User: The target is the ribonuclease P protein component from Cytophagales: MKFTFPKSERLHSKKLIQELFNEGSSFYLYPFKIIFLPKEDLTSNQVLVSVSKKKFKKAVTRNKIKRLIKEAYRLNKHSLDPDADTSSKALIGYIYTGKEVMPFDFIESKLKKSLLRLRKELVESKDP
The starting nanobody is: EVQLVESGGGQVETGGSLRLSCQASGSTFSTSLVAWFRQRPGKEREFVATINDTGTRTTYGSSVKGRFTISRDNAKSTVYLQMNSLKPEDTAVYYCYASPLYSESWGQGTQVTVSS

Backbone model:
């Protein structure tokens, strides 16, 4: 299996980011706030990772947190889309809510659980 | 859902030891990552230690490494924090945290006070 995080899976469109924040559903799972918006016209999930400049003044610290989250996603994203061709695609935002740089094992464990919850939320949004 | 009850807090002199317990109720404890956090006076809540579901991997905050030990007994649905060589700066409310499959729970906290 591929454990890549290619450009096509990275959310960078200003229009789509605005749509995600304006129309997305959200839930909290420390150390994240997760925002998601299903979209039928996507060929792949698109992920944004956000770390507050207000909370973390040093860019090296913010980049470290982003790297940890992206690595956890890259290694575990398959659990969101076990049947990749038949699964709904979504815009996804991981907003870091922690007050410190958490250990990778903690981040990965919590991100894995968030992907399972996202899968459940995306299935339930299709069925009433 | 899991509910968490901390115990074992109290007052102790510098250099002393305490063992905190976090008792969980609920059938999903054995699949939960568990952590201890603390909130020192006037500070934000900070990470202390974490243990994976099988108890085979542990990680510690730098200020407690070598002095504190996290462990778990899944048969008793309990996580422990053994705190040795306590210092006044360890004075805090200690919170247990557990993250079962789709949710997370925080205990209400237990006060640890280390006097000089």
């Amino acid at each position: 299996m591929k454990f890549t995080f290619p450009k096509s899976e990275r959310l960078h469109s200003k229009k789509l980011i605005q749509e995600l924040f304006n129309e997305g559903s959200s839930f909290y799972l420390y150390p994240f706030k997760i925002i998601f918006l299903p979209k039928e016209d996507l060929t792949s999930n698109q992920v944004l990772v956000s770390v507050s400049k207000k909370k973390f003044k040093k860019a090296v610290t913010r980049n470290k947190i982003k790297r940890l989250i992206k690595e956890a996603y890259r290694l575990n994203k398959h659990s969101l889309d076990p049947d990749a061709d038949t699964s709904s695609k979504a815009l996804i935002g991981y907003i870091y809510t922690g007050k410190e740089v958490m250990p990778f094992d903690f981040i990965e464990s919590k991100l894995k659980k968030s992907l399972l919850r996202l899968r459940k939320e995306l299935v339930e949004s299709k069925d009433p | 859902e899991v509910q968490l009850v901390e115990s074992g807090g109290g007052q102790v002199e510098t250099g002393g030891s305490l063992r905190l317990s976090c008792q969980a109720s609920g059938s999903t404890f054995s699949t939960s990552l568990v952590a201890w956090f603390r909130q020192r006076p006037g500070k934000e809540r900070e990470f202390v230690a974490t243990i994976n579901d099988t108890g085979t991997r542990t990680t510690y905050g730098s200020s407690v490494k070598g002095r504190f030990t996290i462990s778990r007994d899944n048969a008793k649905s309990t996580v422990y924090l053994q705190m040795n060589s306590l210092k006044p700066e360890d004075t805090a409310v200690y919170y247990c945290y557990a993250s079962p499959l789709y949710s997370e729970s925080w205990g209400q906290g237990t006060q640890v006070t280390v006097s000089s």
Where does it sit?

Expert: It is modelled against the target's helical face from D105 to R117, the preceding loop from K99 to P103, and Y28 to Y30. Numbering is sequential along each chain, with no antibody scheme. Every structure here, and every rise, fall or lack of change in binding, is computed rather than measured.

User: What does Y97I in the nanobody's CDR3 do?

Expert: Y97 lies against target F106 and hydrogen-bonds to target K110. Computed binding goes down sharply, and no reliable pose emerges. Isoleucine probably cannot replace the ring's broad surface or the hydroxyl's reach.

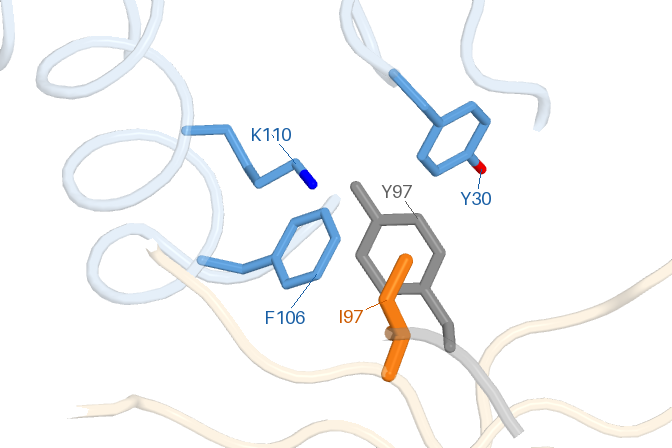
Y97I, with the old side chain gray, the new one orange, and target Y30, F106 and K110 blue. Dashes in these pictures mark polar contacts in a single prediction; the text follows the consensus of the predictions, so the two can differ.

User: And E104W, also in CDR3?

Expert: E104 touches target L29, hydrogen-bonds to the target's Y30 backbone and forms a salt bridge with its K110. The mutant badly underperforms in silico, with no dependable placement. Tryptophan may be too bulky for this partly polar spot.

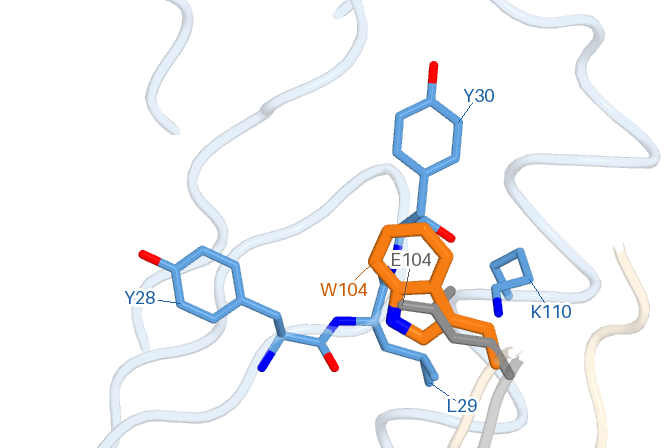
E104W laid onto the earlier design's pose, with target Y28, L29, Y30 and K110.

User: What about T59N in CDR2?

Expert: T59 rests on target P103. Predicted binding is improved, so this becomes the working design. N59 keeps that contact, while binder A35 and Y97 gain packing against target F106 and K110, respectively. A subtle resettling of the interface may explain the gain.

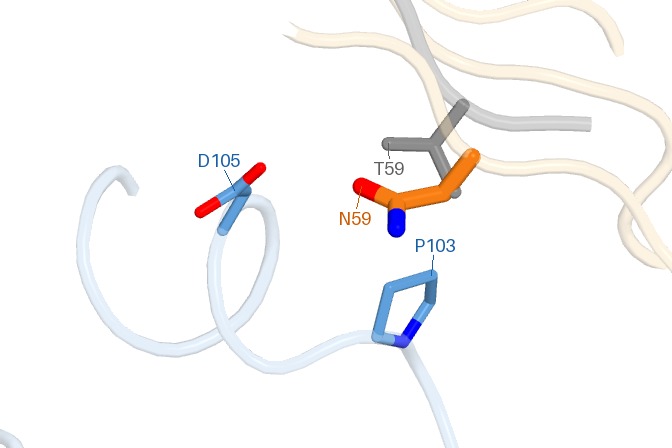
T59N beside target P103 and D105.

User: How does R57K fare?

Expert: R57, in CDR2, forms a salt bridge with target D105. Computed binding goes down relative to the working design. Lysine touches D105 without the bridge, suggesting that arginine's reach and geometry matter beyond its charge.

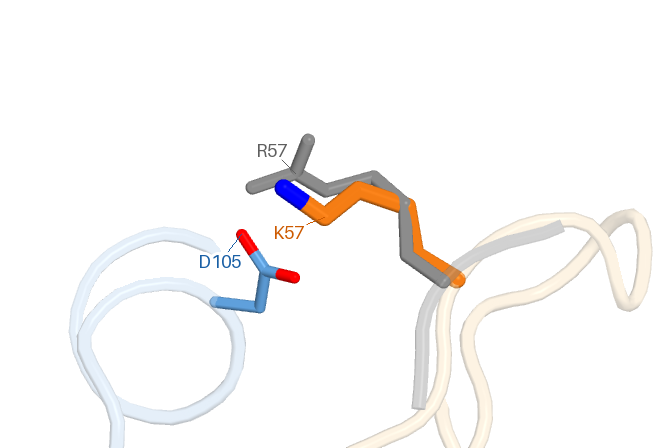
R57K beside target D105.

User: What happens with Y102M?

Expert: This CDR3 tyrosine leans on target L116 and R117. Predicted binding is essentially unchanged, and Y102 stays. Methionine meets target R117 and K120, perhaps trading one contact for a comparable one.

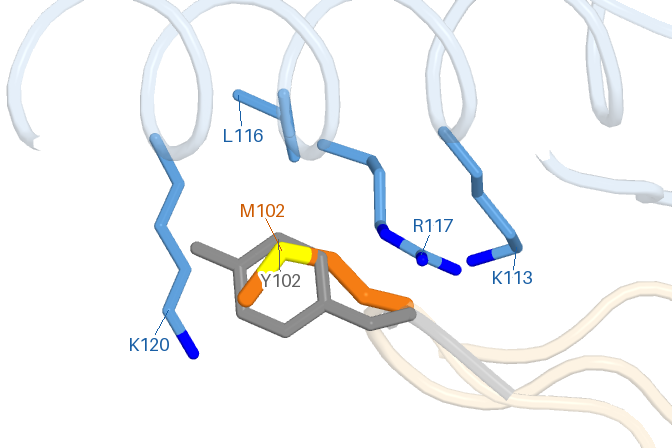
Y102M with target K113, L116, R117 and K120.

User: And A35P in CDR1?

Expert: A35 sits against target F106. Predicted binding is greatly reduced, leaving no trustworthy pose. Proline lacks a backbone NH and may distort the strand that supports this contact.

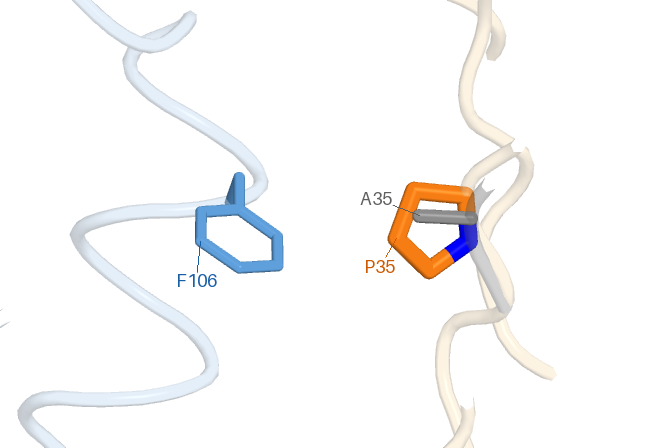
A35P beside target F106.

User: What does R57L do?

Expert: It replaces the arginine paired with target D105. Computed binding drops steeply, and the nanobody cannot be placed with confidence. Leucine offers the carboxylate neither charge nor a hydrogen bond, which probably makes it costlier than lysine.

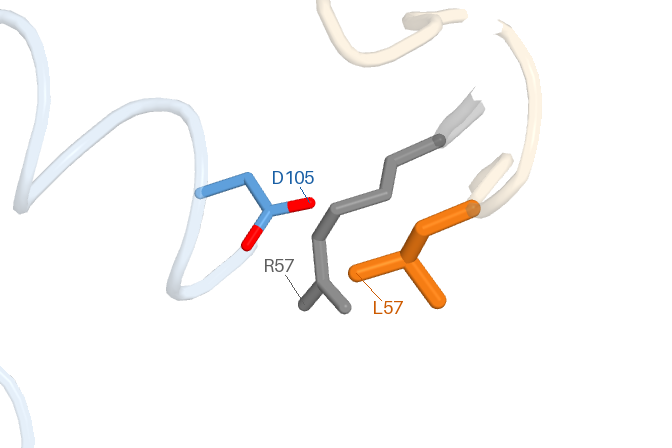
R57L near target D105.

User: How about A35I?

Expert: Alanine's methyl group meets target F106. This mutant underperforms by a wide margin in silico and yields no convincing complex. The larger, branched side chain likely crowds the ring.

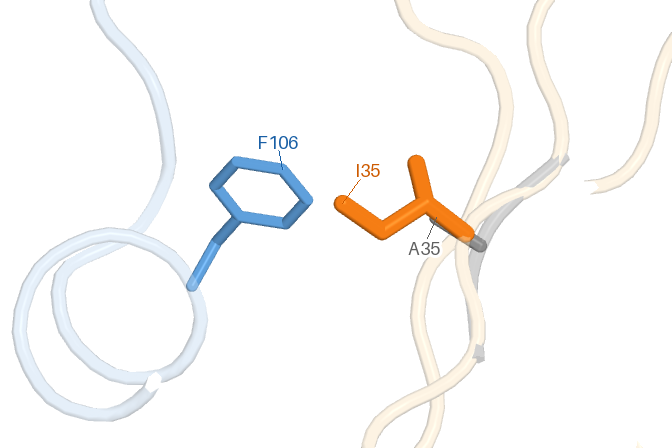
A35I laid onto the earlier design's pose, with target F106.

User: And L101D in CDR3?

Expert: In the working design, L101 only grazes target K113. Computed binding holds about level, so the change is not kept. Aspartate also just brushes K113, apparently too loosely for the opposite charges to help.

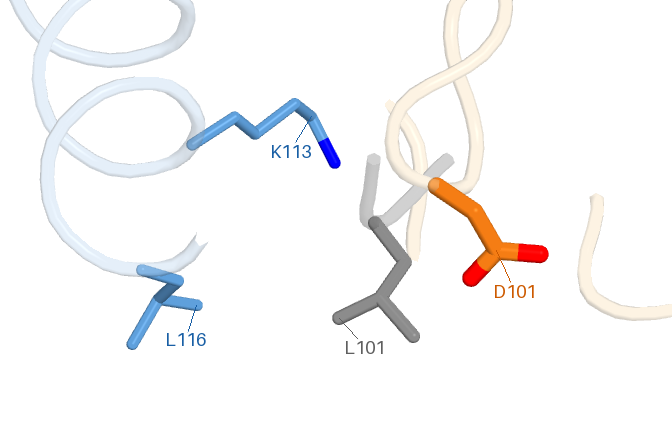
L101D with target K113 and L116.

User: What about T50G in CDR2?

Expert: T50 makes only faint contact with target P103 and F106. Predicted binding is much reduced, with no reliable pose. Such light contacts don't explain the loss; glycine might loosen the nanobody's own structure.

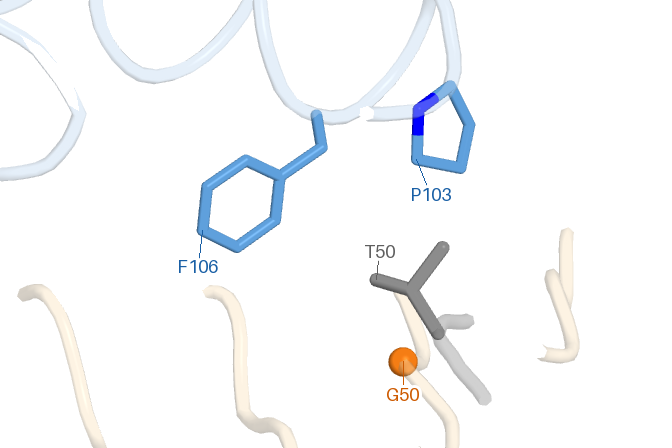
T50G near target P103 and F106.

User: How does Y102W compare?

Expert: Y102 lies along target L116 and R117. The mutant performs about the same in silico and is set aside. Tryptophan keeps both contacts and adds target K120, but extra surface at this edge seems to count for little.

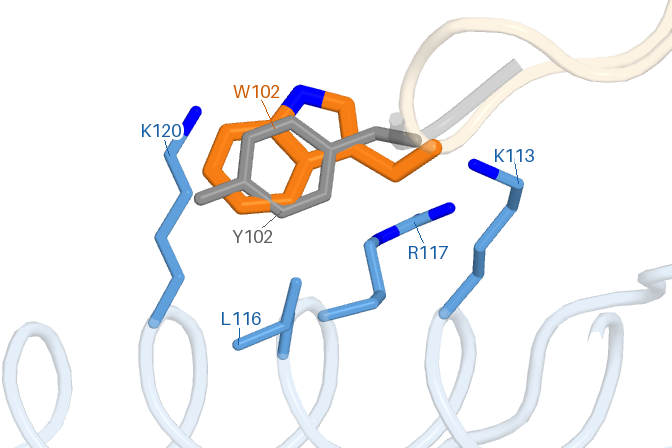
Y102W with target K113, L116, R117 and K120.

User: And L101V?

Expert: The leucine skims target K113. Predicted binding is practically unchanged, so L101 remains. Valine lightly touches target K113 and L116, probably burying too little to matter.

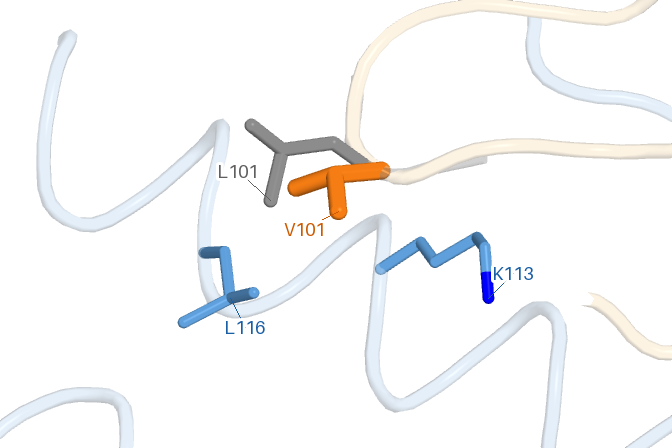
L101V near target K113 and L116.

User: What does L101E do?

Expert: It replaces the same leucine at the fringe of target K113. Computed binding hardly moves, and the working design stands. Glutamate reaches further than aspartate yet still only grazes K113, suggesting that this position contributes little.

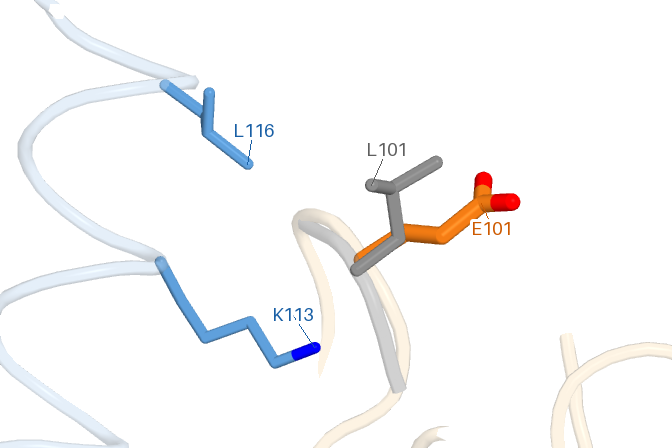
L101E beside target K113 and L116.

User: How about R57S?

Expert: R57 supplies the salt bridge to target D105. With serine, predicted binding is reduced. S57 hydrogen-bonds to D105, while target K110 loses its packing with binder Y97 and its salt bridge with binder E104. Keeping a polar partner for D105 may be why serine and lysine cost less than leucine.

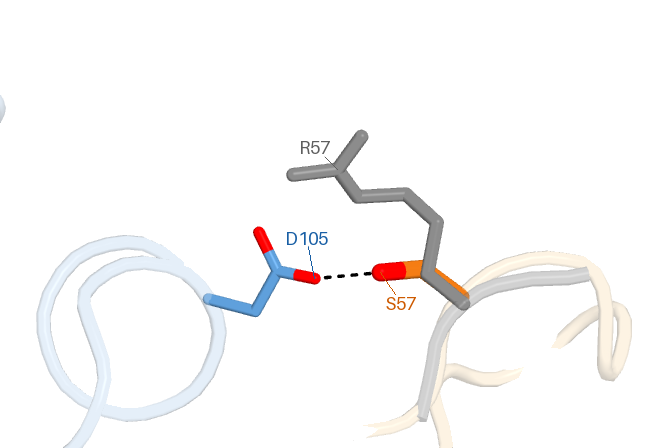
R57S with target D105.

User: And A35W?

Expert: A35 is tucked against target F106. Computed binding goes far down, and no credible pose remains. As with isoleucine, lack of room is the likely cause.

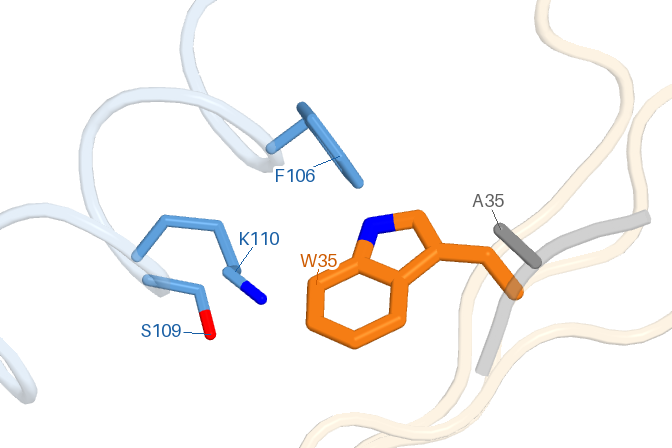
A35W with target F106, S109 and K110.

User: What happens with S32D in CDR1?

Expert: S32 has no consistent contact with the target. The mutant outperforms the working design in silico, and S32D/T59N is carried forward. D32 forms a salt bridge with target K113, which binder S99 no longer packs against. Unlike the acids at binder position 101, this one seems well placed to pair with the lysine.

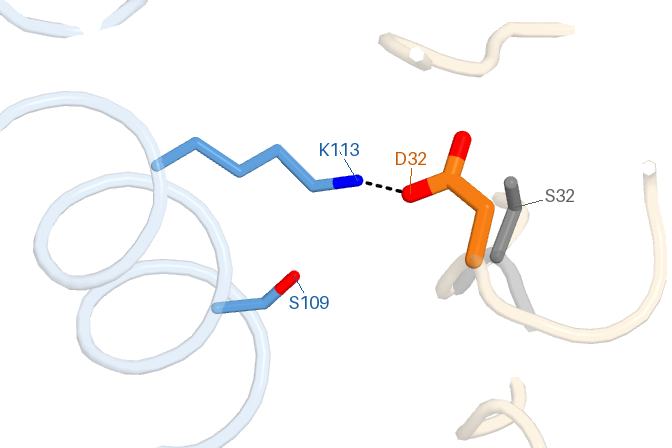
S32D beside target S109 and K113.

User: And E104D?

Expert: E104 now rests on target Y30, hydrogen-bonds to its backbone and pairs with target K110. Computed binding goes up, and the change joins the working design. D104 keeps both Y30 contacts and adds target L29, while the salt bridge to K110 passes to binder D32.

Elsewhere, binder Y97 gains packing on target Y30, and binder Y102 on target K113. Target K110 loses a hydrogen bond from Y97 and packing from binder S99, and binder L33 leaves target D105. The shorter acid may let CDR3 settle more snugly, though no single contact clearly explains the gain.

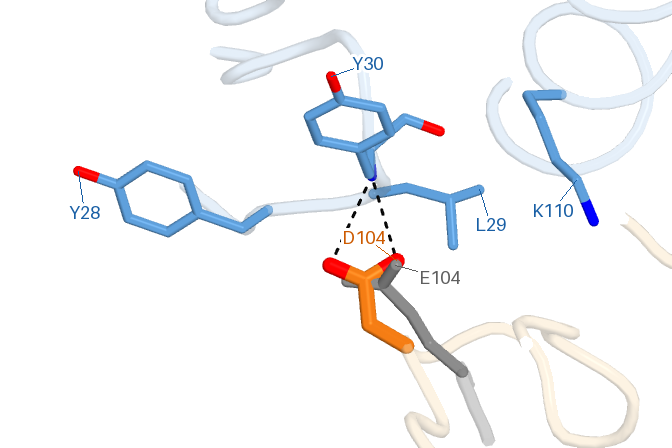
E104D with target Y28, L29, Y30 and K110.

User: What about A35V?

Expert: A35 still contacts target F106. The mutant underperforms in silico, so alanine stays. Valine touches F106 too, but binder F37 loses its contact with that ring, suggesting that even modest bulk disturbs the neighbouring packing.

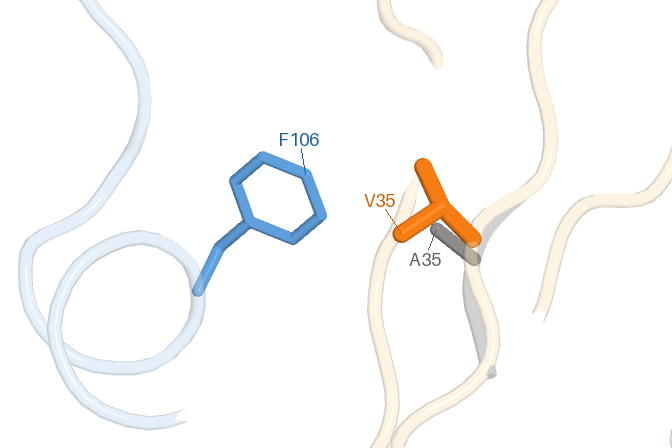
A35V beside target F106.

User: Which design is best overall?

Expert: S32D/T59N/E104D, whose predicted binding is greatly improved over the start and whose interface is modelled with confidence. Its sequence is: EVQLVESGGGQVETGGSLRLSCQASGSTFSTDLVAWFRQRPGKEREFVATINDTGTRTNYGSSVKGRFTISRDNAKSTVYLQMNSLKPEDTAVYYCYASPLYSDSWGQGTQVTVSS

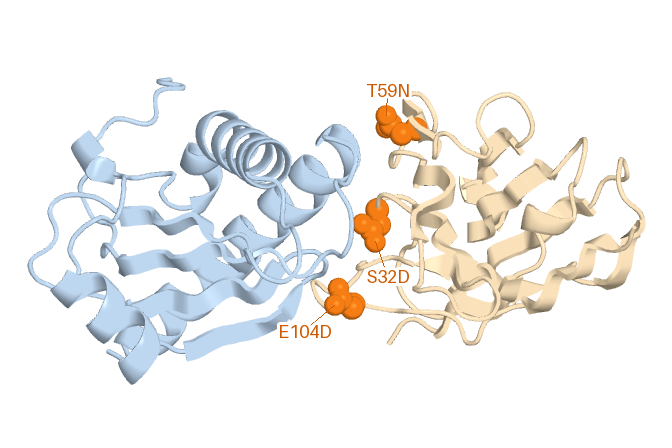
The whole final complex, target pale blue and binder pale orange, with the S32D/T59N/E104D side chains as orange spheres.

User: What does this target want from a binder?

Expert: The predictions favor a close hydrophobic fit around target F106, made by binder L33, F37, an aromatic Y97 and a small A35. In the framework, binder F47 covers target M102 and P103, and binder E44 pairs with target K99, though neither position is varied here.

Around that core, they favor well-placed polar side chains on the binder: arginine at 57 for target D105, aspartate at 32 for target K110 and K113, a short aspartate at 104 against target L29 and Y30, and asparagine at 59 over target P103. Binder positions 101 and 102 tolerate the changes tried but gain nothing evident from them.

They disfavor proline or added bulk at binder position 35, glycine at 50, isoleucine at 97, tryptophan at 104, and replacing R57, especially with a nonpolar residue such as leucine.